Scientist: The target is a nuclear transport factor 2 family protein from an unclassified Neptuniibacter. The site is an acidic surface of loops, strands and a helix, with an exposed phenylalanine.

Its sequence is: MDNWLSEYALALSQLNSENLSELSMHLADEVEFRDPFTHTFTHAEFIQVLDDMFNRLDDVRFDIHSHIQSDHMGVLQWTFYASNKYTGEIKFDGMSQVFADQEGKVTYHCDYWDASALMEKVPLMGRVIGFMRKRMSHQKAQV

The starting antibody Fv is: VH: EVQLVESGGGLIQPGGSLRLSCVVSGFTVSDYRMSWIRQAPGKGLEWVSVIQRKGSTFYADSVKGRFTISRDSSQNTLYLQMNSLRAEDTAVYYCARLSKREGAWGQGTLVTVSS VL: DIQMTQSPSPLSASVGDRVTITCQASQDIRKYLNWYQQKPGKAPKLLIHDTSTLQAGVPSRFSGSGSGTDFTFTISSLQPEDIATYYCQQAYQYPFTFGGGTKVEIK

This is the structural model for those sequences.
């Protein structure tokens, strides 16, 4: 598979709440997803993380600036955009390491953040989602 | 073609240990998610354990802490180490390579835990 | 863990009958449900994945439907070779739990 990463990058750049099934065609059954706060081990769990992101945030977009493929491994360079009523506009840079199987299906996807954004925006999805959960569920946050 | 052959079953007393082996051919054991599934005589299927391509492992609550899944790519073999065996662990144990696109199962190996 | 409740068990029907088996998950599993067929002395065989997608070579008389927590498996016209035990299995999160099984017999 010579171009599996560019196809995956395109799918990510076009991702929205209505086309998660199109992204899932690029994923292996046992796709593993990781960021600093989230680690999923099944296809269903990864799709649920993405669905939750779109349910909690507005104007979500990944701008994929470049990608480098080395056989079964790839790197994506991107900027993440989102918004909500509590934080306003959100923007930060990051990178992903991605692995694919012999059929070009992604088996591993790990997001890495720009360290300068760590205090405010990294990990954006987990931090923003966790922030919104705390504001909406403050009585449980004291557990 | 793709073949999975279990071995290591037998009769053991409660509290004992056994190690099941599953020799695979037609693929490399570490390139795929590999599973153990068991079936007590006359009963339904029970998911036991899985090892992910990258090595993460998961277990059913009924065996967690007592069973360990592992693999050895040089021998192309999947293992299930079973410790502190109980009567309710009596079952045919299958190794399997499972995905939504295909399923490959071994023939199973019987483990009987009885005084 | 996600508990899978399957009914009926057992089930008797005549050749040519429409057979319906239901499976209920203890939480929302979206579409991530499989159906397996197991004949005596054999390993299980995957018939349907993702609720409704038939595996290659599986006869069209088999079908599945549902979403969320409630799922249905149907044999539109039971054939003698369909005598088996059928299991649902969720593939949403580990452990990938099975239903209790439904043994289909000819009466």
């Amino acid at each position: 598979m010579d171009n599996w990463l560019s196809e995956y990058a395109l799918a990510l750049s076009q991702l929205n709440s209505e086309n998660l099934s199109e992204l899932s065609m690029h994923l292996a059954d046992e796709v593993e997803f990781r960021d600093p706060f989230t680690h999923t081990f099944t296809h269903a769990e990864f799709i649920q993380v993405l669905d939750d992101m779109f349910n909690r945030l507005d104007d979500v977009r990944f701008d994929i600036h470049s990608h480098i493929q080395s056989d079964h491994m790839g790197v994506l360079q991107w900027t993440f955009y989102a918004s909500n009523k509590y934080t306003g506009e959100i923007k930060f840079d990051g990178m992903s390491q991605v692995f694919a199987d012999q059929e070009g299906k992604v088996t591993y996807h790990c997001d890495y953040w720009d360290a300068s954004a760590l205090m405010e925006k990294v990990p954006l999805m987990g931090r923003v989602i966790g922030f919104m959960r705390k504001r909406m569920s403050h009585q449980k946050a004291q557990v | 073609e793709v073949q999975l052959v279990e071995s290591g079953g037998g009769l053991i007393q409660p509290g004992g240990s056994l190690r099941l082996s599953c020799v695979v051919s037609g693929f490399t054991v570490s390139d795929y998610r590999m599973s153990w599934i068991r079936q007590a005589p006359g009963k339904g299927l029970e998911w036991v354990s899985v090892i992910q391509r990258k090595g993460s492992t998961f277990y059913a609550d009924s065996v967690k802490g007592r069973f360990t899944i592992s693999r050895d790519s040089s021998q192309n073999t999947l293992y299930l180490q079973m410790n502190s065996l109980r009567a309710e662990d009596t079952a045919v144990y299958y190794c399997a390579r499972l995905s939504k696109r295909e399923g490959a199962w071994g023939q199973g190996t019987l483990v009987t835990v009885s005084s | 863990d996600i508990q899978m409740t399957q009914s009926p068990s057992p089930l008797s029907a005549s050749v040519g009958d429409r057979v319906t088996i239901t499976c209920q998950a203890s939480q929302d599993i979206r579409k991530y449900l499989n159906w397996y067929q197991q004949k005596p002395g054999k390993a299980p065989k995957l018939l349907i994945h993702d609720t409704s997608t038939l595996q290659a070579g599986v006869p069209s008389r088999f079908s599945g439907s549902g979403s969320g927590t409630d799922f249905t498996f149907t044999i539109s016209s039971l054939q003698p070779e369909d005598i088996a035990t059928y299991y649902c299995q969720q593939a949403y999160q580990y452990p990938f739990t099975f239903g209790g099984g439904t043994k289909v017999e000819i009466k």

Colleague: Every structure and outcome we discuss is computed, and nothing is measured. Numbering is sequential along each chain, and antibody residues are marked heavy or light.

Scientist: Heavy Gln52 hydrogen-bonds to the backbone of target Phe41. What does Gln52→Thr do?

Colleague: It is expected to help, and becomes the running best. Threonine hydrogen-bonds to target Glu32 instead, and heavy Lys54 also settles against that glutamate. The shorter side chain may fit this spot better.

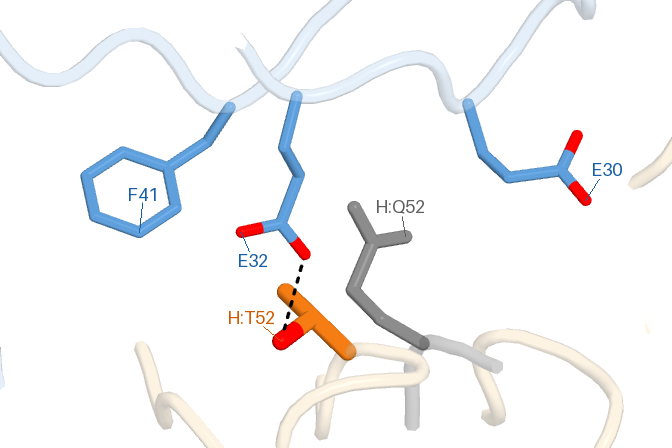
Heavy Gln52→Thr, old side chain gray and new orange, with target Glu30, Glu32 and Phe41 in blue. Each close-up shows one of several predicted models, with close polar atoms joined by dashes; some don't hold up in repeat predictions, and the text doesn't count them.

Scientist: What about heavy Arg33→Tyr/Phe58→Leu? The arginine rests on target Glu30, the phenylalanine on target Phe41.

Colleague: The pair is predicted to stabilize the complex and is carried forward. Heavy Tyr33 lies against target Glu30 and Phe41, hydrogen-bonding to Glu30 and the backbones of Glu32 and Phe41. Heavy Leu58 keeps the old contact. Tyrosine's ring and hydroxyl plausibly suit this spot, though the swaps aren't separated.

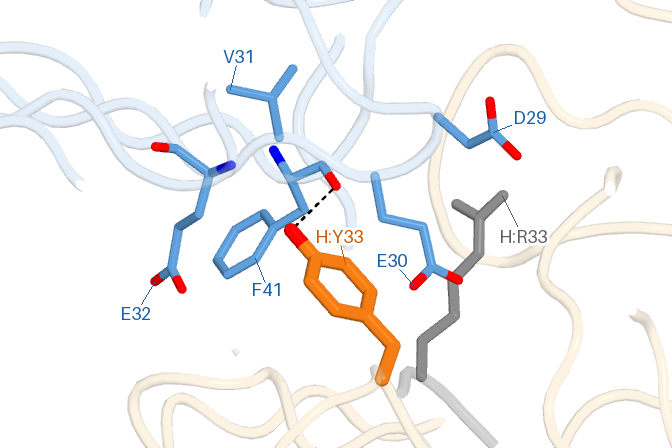
Heavy Arg33→Tyr with target Glu30, Val31, Glu32 and Phe41.

Scientist: Take light Arg30→Leu/Tyr32→Phe/Tyr94→Met. The arginine bonds to target Gln48 and Asp51, light Tyr32 touches target Ala44, and light Tyr94 covers target Phe41 and Thr42.

Colleague: That is expected to hurt badly. Leucine makes no lasting contact, phenylalanine keeps target Ala44, and methionine reaches only target Phe41. Losing the arginine's salt bridge and some aromatic packing probably contributes.

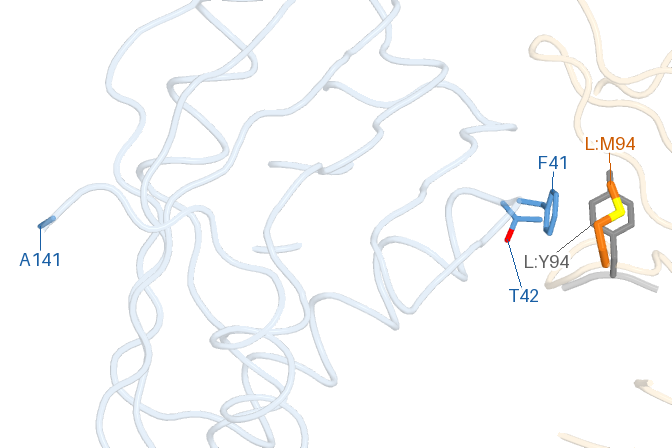
Light Tyr94→Met with target Phe41 and Thr42.

Scientist: And light Tyr32→Leu alone, at that contact with target Ala44?

Colleague: Predicted stability is about unchanged, so tyrosine stays. Leucine only grazes the alanine, suggesting that this contact contributes little.

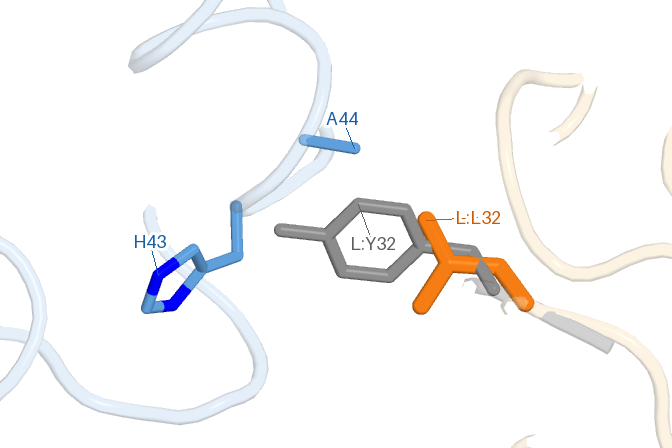
Light Tyr32→Leu beside target His43 and Ala44.

Scientist: Consider heavy Tyr33→Arg/Arg53→Ser with light Tyr92→Phe. Heavy Tyr33 has its network around target Glu30, heavy Arg53 touches target Thr107, and light Tyr92 meets target Thr42, Ala44 and Gln48.

Colleague: This variant is predicted to destabilize the complex. The new arginine still bonds to target backbone but no longer packs against Phe41, serine loses contact, and phenylalanine cannot bond to target Gln48. Any of these losses could matter.

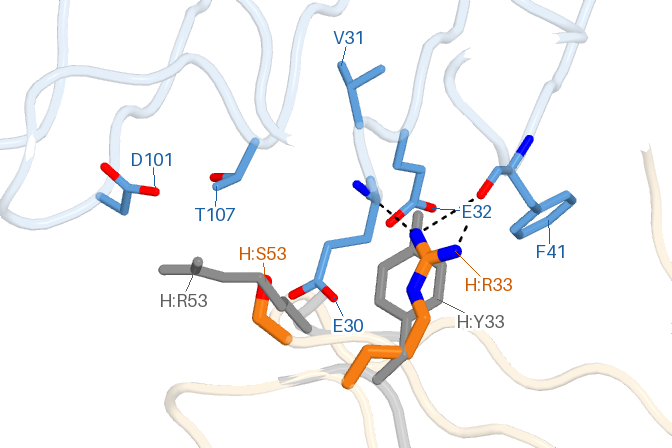
Heavy Tyr33→Arg/Arg53→Ser with target Glu30, Phe41 and Thr107.

Scientist: How about heavy Ser99→Phe with light Pro95→His? The serine hydrogen-bonds to target Asp29; the proline has no consistent target partner.

Colleague: Strong destabilization is predicted, and the antibody cannot be placed reliably. Crowding or altered loop shape is possible, but there are no contacts to judge from.

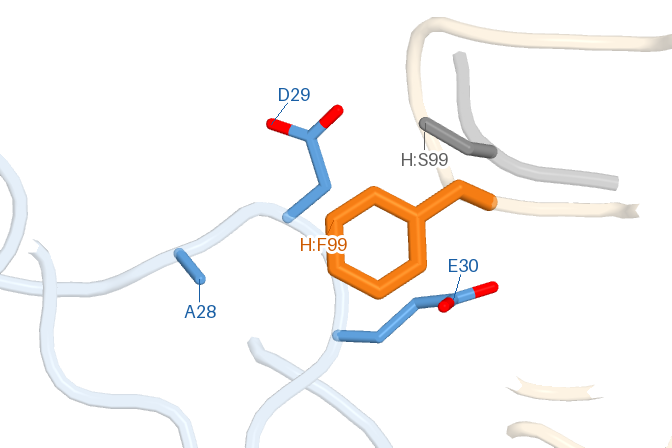
Heavy Ser99→Phe overlaid on the earlier pose, near target Asp29 and Glu30.

Scientist: Heavy Leu58 sits against target Phe41. What happens with Leu58→Ile?

Colleague: It is expected to make little difference, and leucine remains. Isoleucine covers the same ring, so either hydrophobic shape seems acceptable, although heavy Arg101 loses its packing against target Asp29.

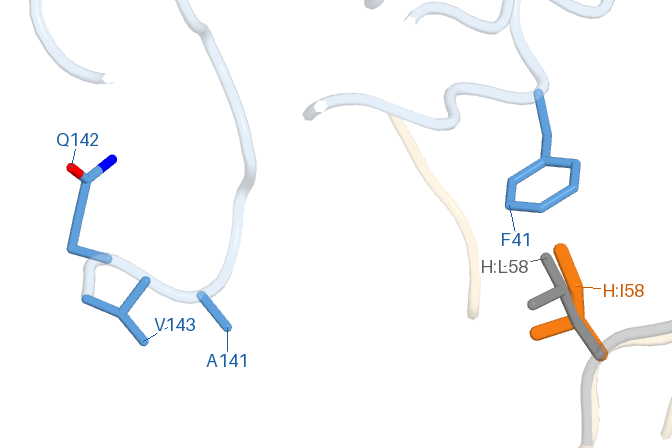
Heavy Leu58→Ile with target Phe41 and Gln142.

Scientist: And heavy Leu98→Ile, where the leucine just brushes target Glu30?

Colleague: The prediction is essentially level, so the swap isn't kept. Isoleucine packs more closely there, perhaps offset by heavy Tyr33 losing its bond to that glutamate and heavy Arg101 its packing against target Asp29.

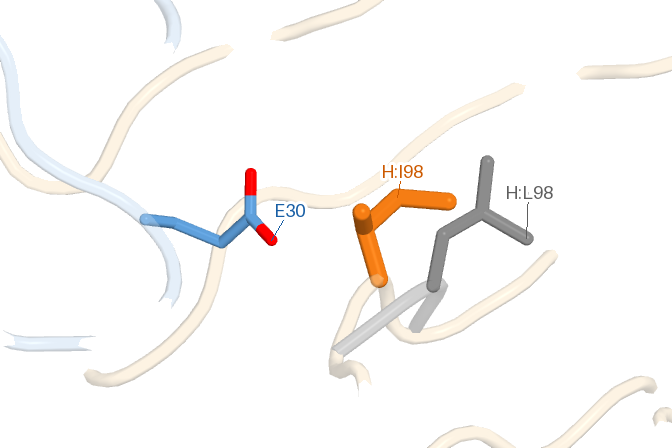
Heavy Leu98→Ile beside target Glu30.

Scientist: What of heavy Tyr33→Phe/Thr57→Ser/Ser99→Asn? The tyrosine bonds to target Glu30, Glu32 and Phe41, the threonine has no regular contact, and the serine bonds to target Asp29.

Colleague: Together they are expected to hurt. Phenylalanine retains only packing against target Glu30, and asparagine hardly reaches the target, though heavy Ser57 gains a backbone bond to target Gln142. The missing tyrosine hydroxyl is a likely contributor.

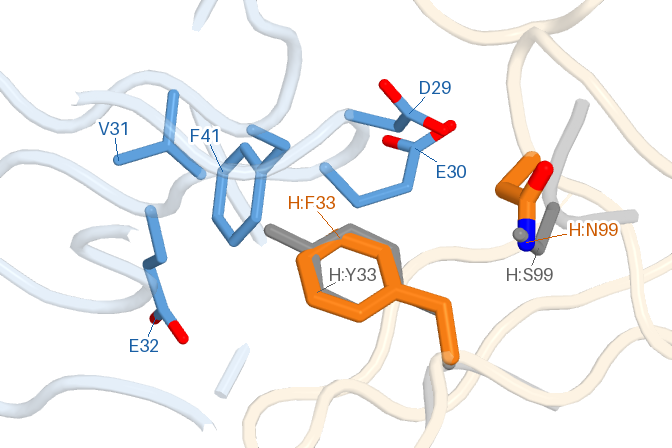
Heavy Tyr33→Phe/Ser99→Asn with target Asp29, Glu30, Glu32 and Phe41.

Scientist: Suppose that same tyrosine changes through heavy Tyr33→Val, alongside light Pro95→Met at the noncontacting proline?

Colleague: The complex is predicted to be greatly destabilized, with no trustworthy binding arrangement. Valine lacks both ring and hydroxyl, and the proline may shape its loop, but the cause is unresolved.

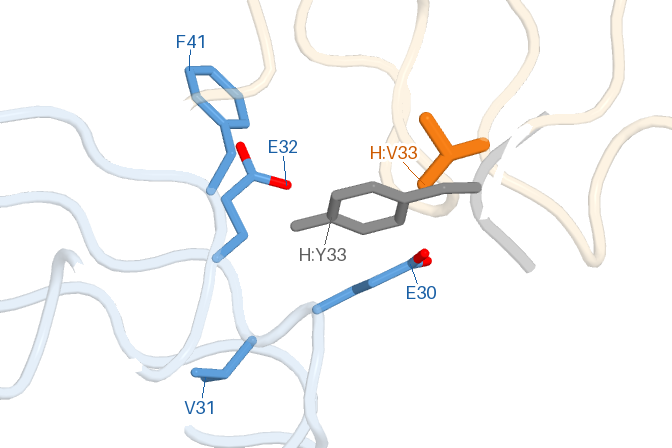
Heavy Tyr33→Val with target Glu30, Glu32 and Phe41.

Scientist: Heavy Lys100 and Arg101 both lie against target Asp29, the arginine also bonding through its backbone. What does Lys100→Arg/Arg101→Ser do?

Colleague: It is expected to hurt severely, and no dependable pose emerges. Removing a positive charge beside an aspartate is one possible reason.

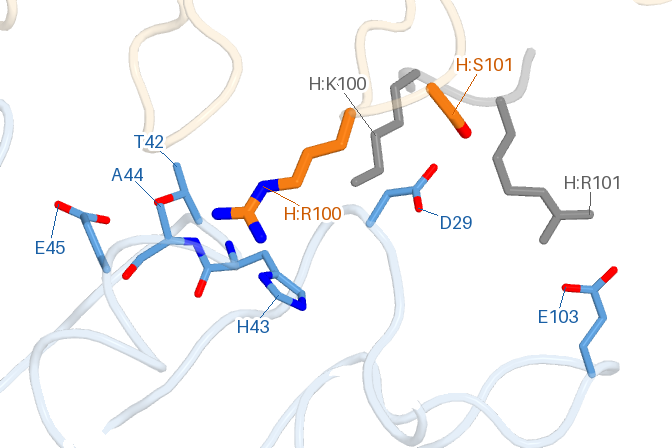
Heavy Lys100→Arg/Arg101→Ser overlaid on the earlier pose, near target Asp29 and His43.

Scientist: Now take heavy Lys54→Met with light Tyr92→Gln/Gln93→Thr. The lysine touches target Phe99 and Tyr108, the tyrosine target Thr42, Ala44 and Gln48, and the glutamine target Glu45.

Colleague: These are predicted to stabilize the complex, giving a new running best. Heavy Met54 nestles among target Glu32, Phe99 and Tyr108. Light Thr93 adds a hydrogen bond to target Glu45, while light Gln92 keeps only its backbone bond to target Thr42. Heavy Tyr33 gains a bond to target Val31's backbone. Methionine may suit its aromatic neighbours better than lysine, but no swap can take sole credit.

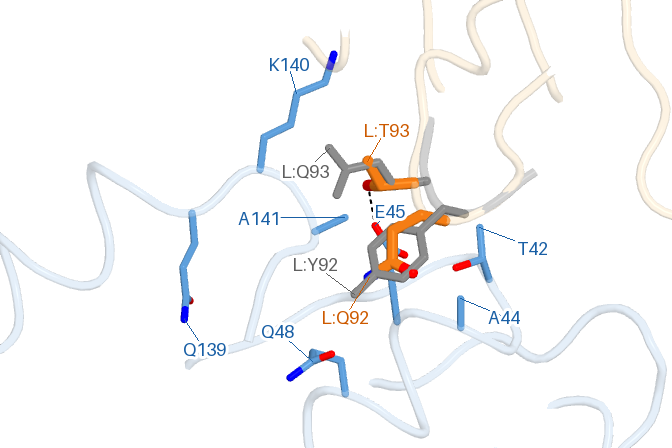
Light Tyr92→Gln/Gln93→Thr with target Thr42, Ala44, Glu45 and Gln48.

Scientist: And heavy Leu58→Glu/Ser99→Asn? The leucine contacts target Phe41, and the serine now only skims target Asp29 and Glu30.

Colleague: That pair is expected to hurt. Glutamate still touches target Phe41, and heavy Arg53 gains a salt bridge to target Glu30, but hydrogen bonds to target Val31 and Asp29 disappear. A carboxylate probably sits poorly against a hydrophobic ring on an acidic surface.

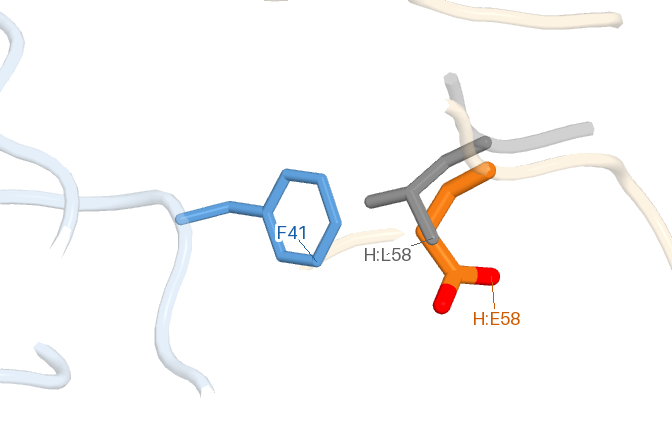
Heavy Leu58→Glu beside target Phe41.

Scientist: How does heavy Ser56→Leu with light Thr93→Ile/Phe96→Tyr fare? The serine bonds to target Glu32, the threonine to target Glu45, and the phenylalanine rests on target Thr42.

Colleague: It is predicted to destabilize the complex sharply. Leucine meets target His39 and Phe41, and both light positions keep their packing. However, both glutamate hydrogen bonds vanish, as do bonds to target Val31 and Asp29. Hydrophobic contact apparently doesn't compensate.

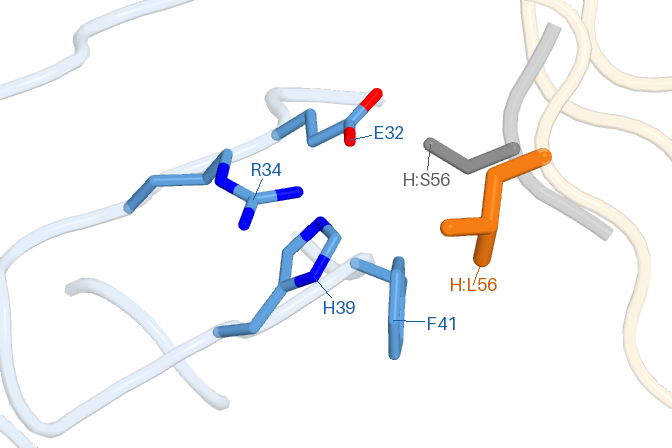
Heavy Ser56→Leu with target Glu32, His39 and Phe41.

Scientist: What about light Gln92→Phe/Thr93→Gly, whose present residues bond to target Thr42 and Glu45 respectively?

Colleague: Those swaps are expected to hurt. Phenylalanine keeps the backbone bond and adds packing against target Ala44 and Gln48, but glycine gives up the bond to target Glu45. That loss, plus lost bonds to target Val31 and Asp29, may outweigh the gains.

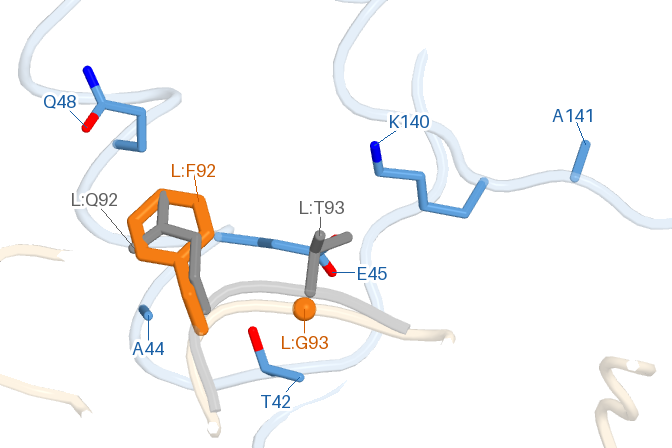
Light Gln92→Phe/Thr93→Gly with target Thr42, Ala44, Glu45 and Gln48.

Scientist: Heavy Ser56 bonds to target Glu32, and heavy Ser99 grazes target Asp29 and Glu30. What follows from Ser56→Arg/Ser99→Asp?

Colleague: A large predicted destabilization, with the antibody's placement uncertain. Aspartate might repel its acidic neighbours, and arginine might be too bulky.

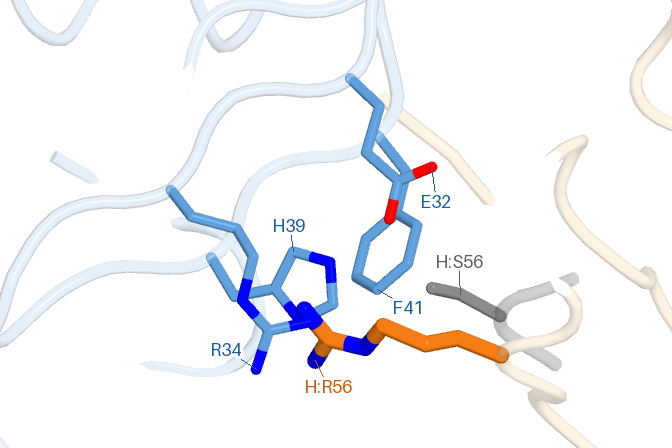
Heavy Ser56→Arg overlaid on the earlier pose, near target Glu32, Arg34, His39 and Phe41.

Scientist: And heavy Tyr33→Asn/Arg53→Gly with light Ala91→Glu? The tyrosine bonds to the backbone of target Val31, Glu32 and Phe41, the arginine touches target Thr107, and the alanine brushes target Thr42 and Ala44.

Colleague: The combination is expected to hurt. Asparagine engages only target Glu30, glycine loses contact, and light Glu91 lands near that same target glutamate. Lost backbone bonds and charge repulsion are both plausible causes.

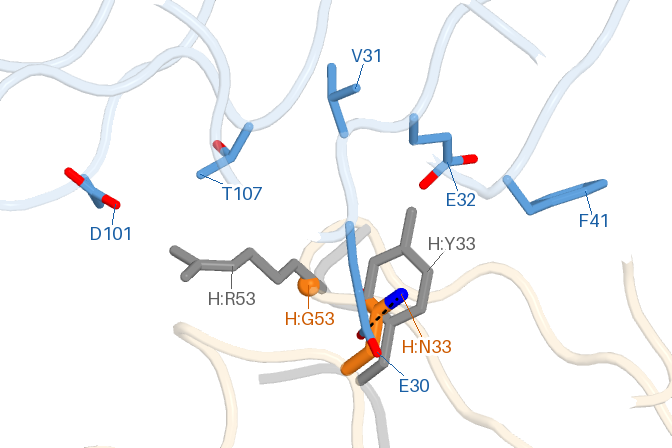
Heavy Tyr33→Asn/Arg53→Gly with target Glu30, Phe41 and Thr107.

Scientist: Which design comes out best overall?

Colleague: The one carrying heavy Arg33→Tyr/Gln52→Thr/Lys54→Met/Phe58→Leu and light Tyr92→Gln/Gln93→Thr. It is predicted to form a far more stable complex than the start, with a confidently modelled interface.

Its sequence is: VH: EVQLVESGGGLIQPGGSLRLSCVVSGFTVSDYYMSWIRQAPGKGLEWVSVITRMGSTLYADSVKGRFTISRDSSQNTLYLQMNSLRAEDTAVYYCARLSKREGAWGQGTLVTVSS VL: DIQMTQSPSPLSASVGDRVTITCQASQDIRKYLNWYQQKPGKAPKLLIHDTSTLQAGVPSRFSGSGSGTDFTFTISSLQPEDIATYYCQQAQTYPFTFGGGTKVEIK

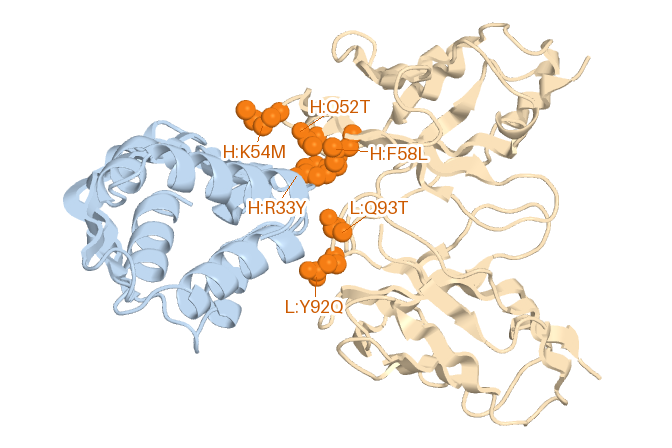
The whole final complex, target pale blue and antibody pale orange, with changed side chains as orange spheres.

Scientist: So what does this target want from a binder?

Colleague: The predictions favor tyrosine at heavy 33, packing against target Glu30 and Phe41 while bonding to the backbone. They favor small hydroxyl side chains facing glutamates: heavy Thr52 and Ser56 at target Glu32, and light Thr93 at target Glu45. Hydrophobic packing comes from heavy Met54 against target Phe99 and Tyr108, leucine or isoleucine at heavy 58 against target Phe41, and light Tyr94 and Phe96 around target Thr42. Heavy Lys100 and Arg101 supply positive charge at target Asp29.

Most swaps come in groups, so individual preferences remain inferences. Still, the predictions argue against adding acidic residues near this site, trading those hydroxyls for bulk, or replacing light Pro95.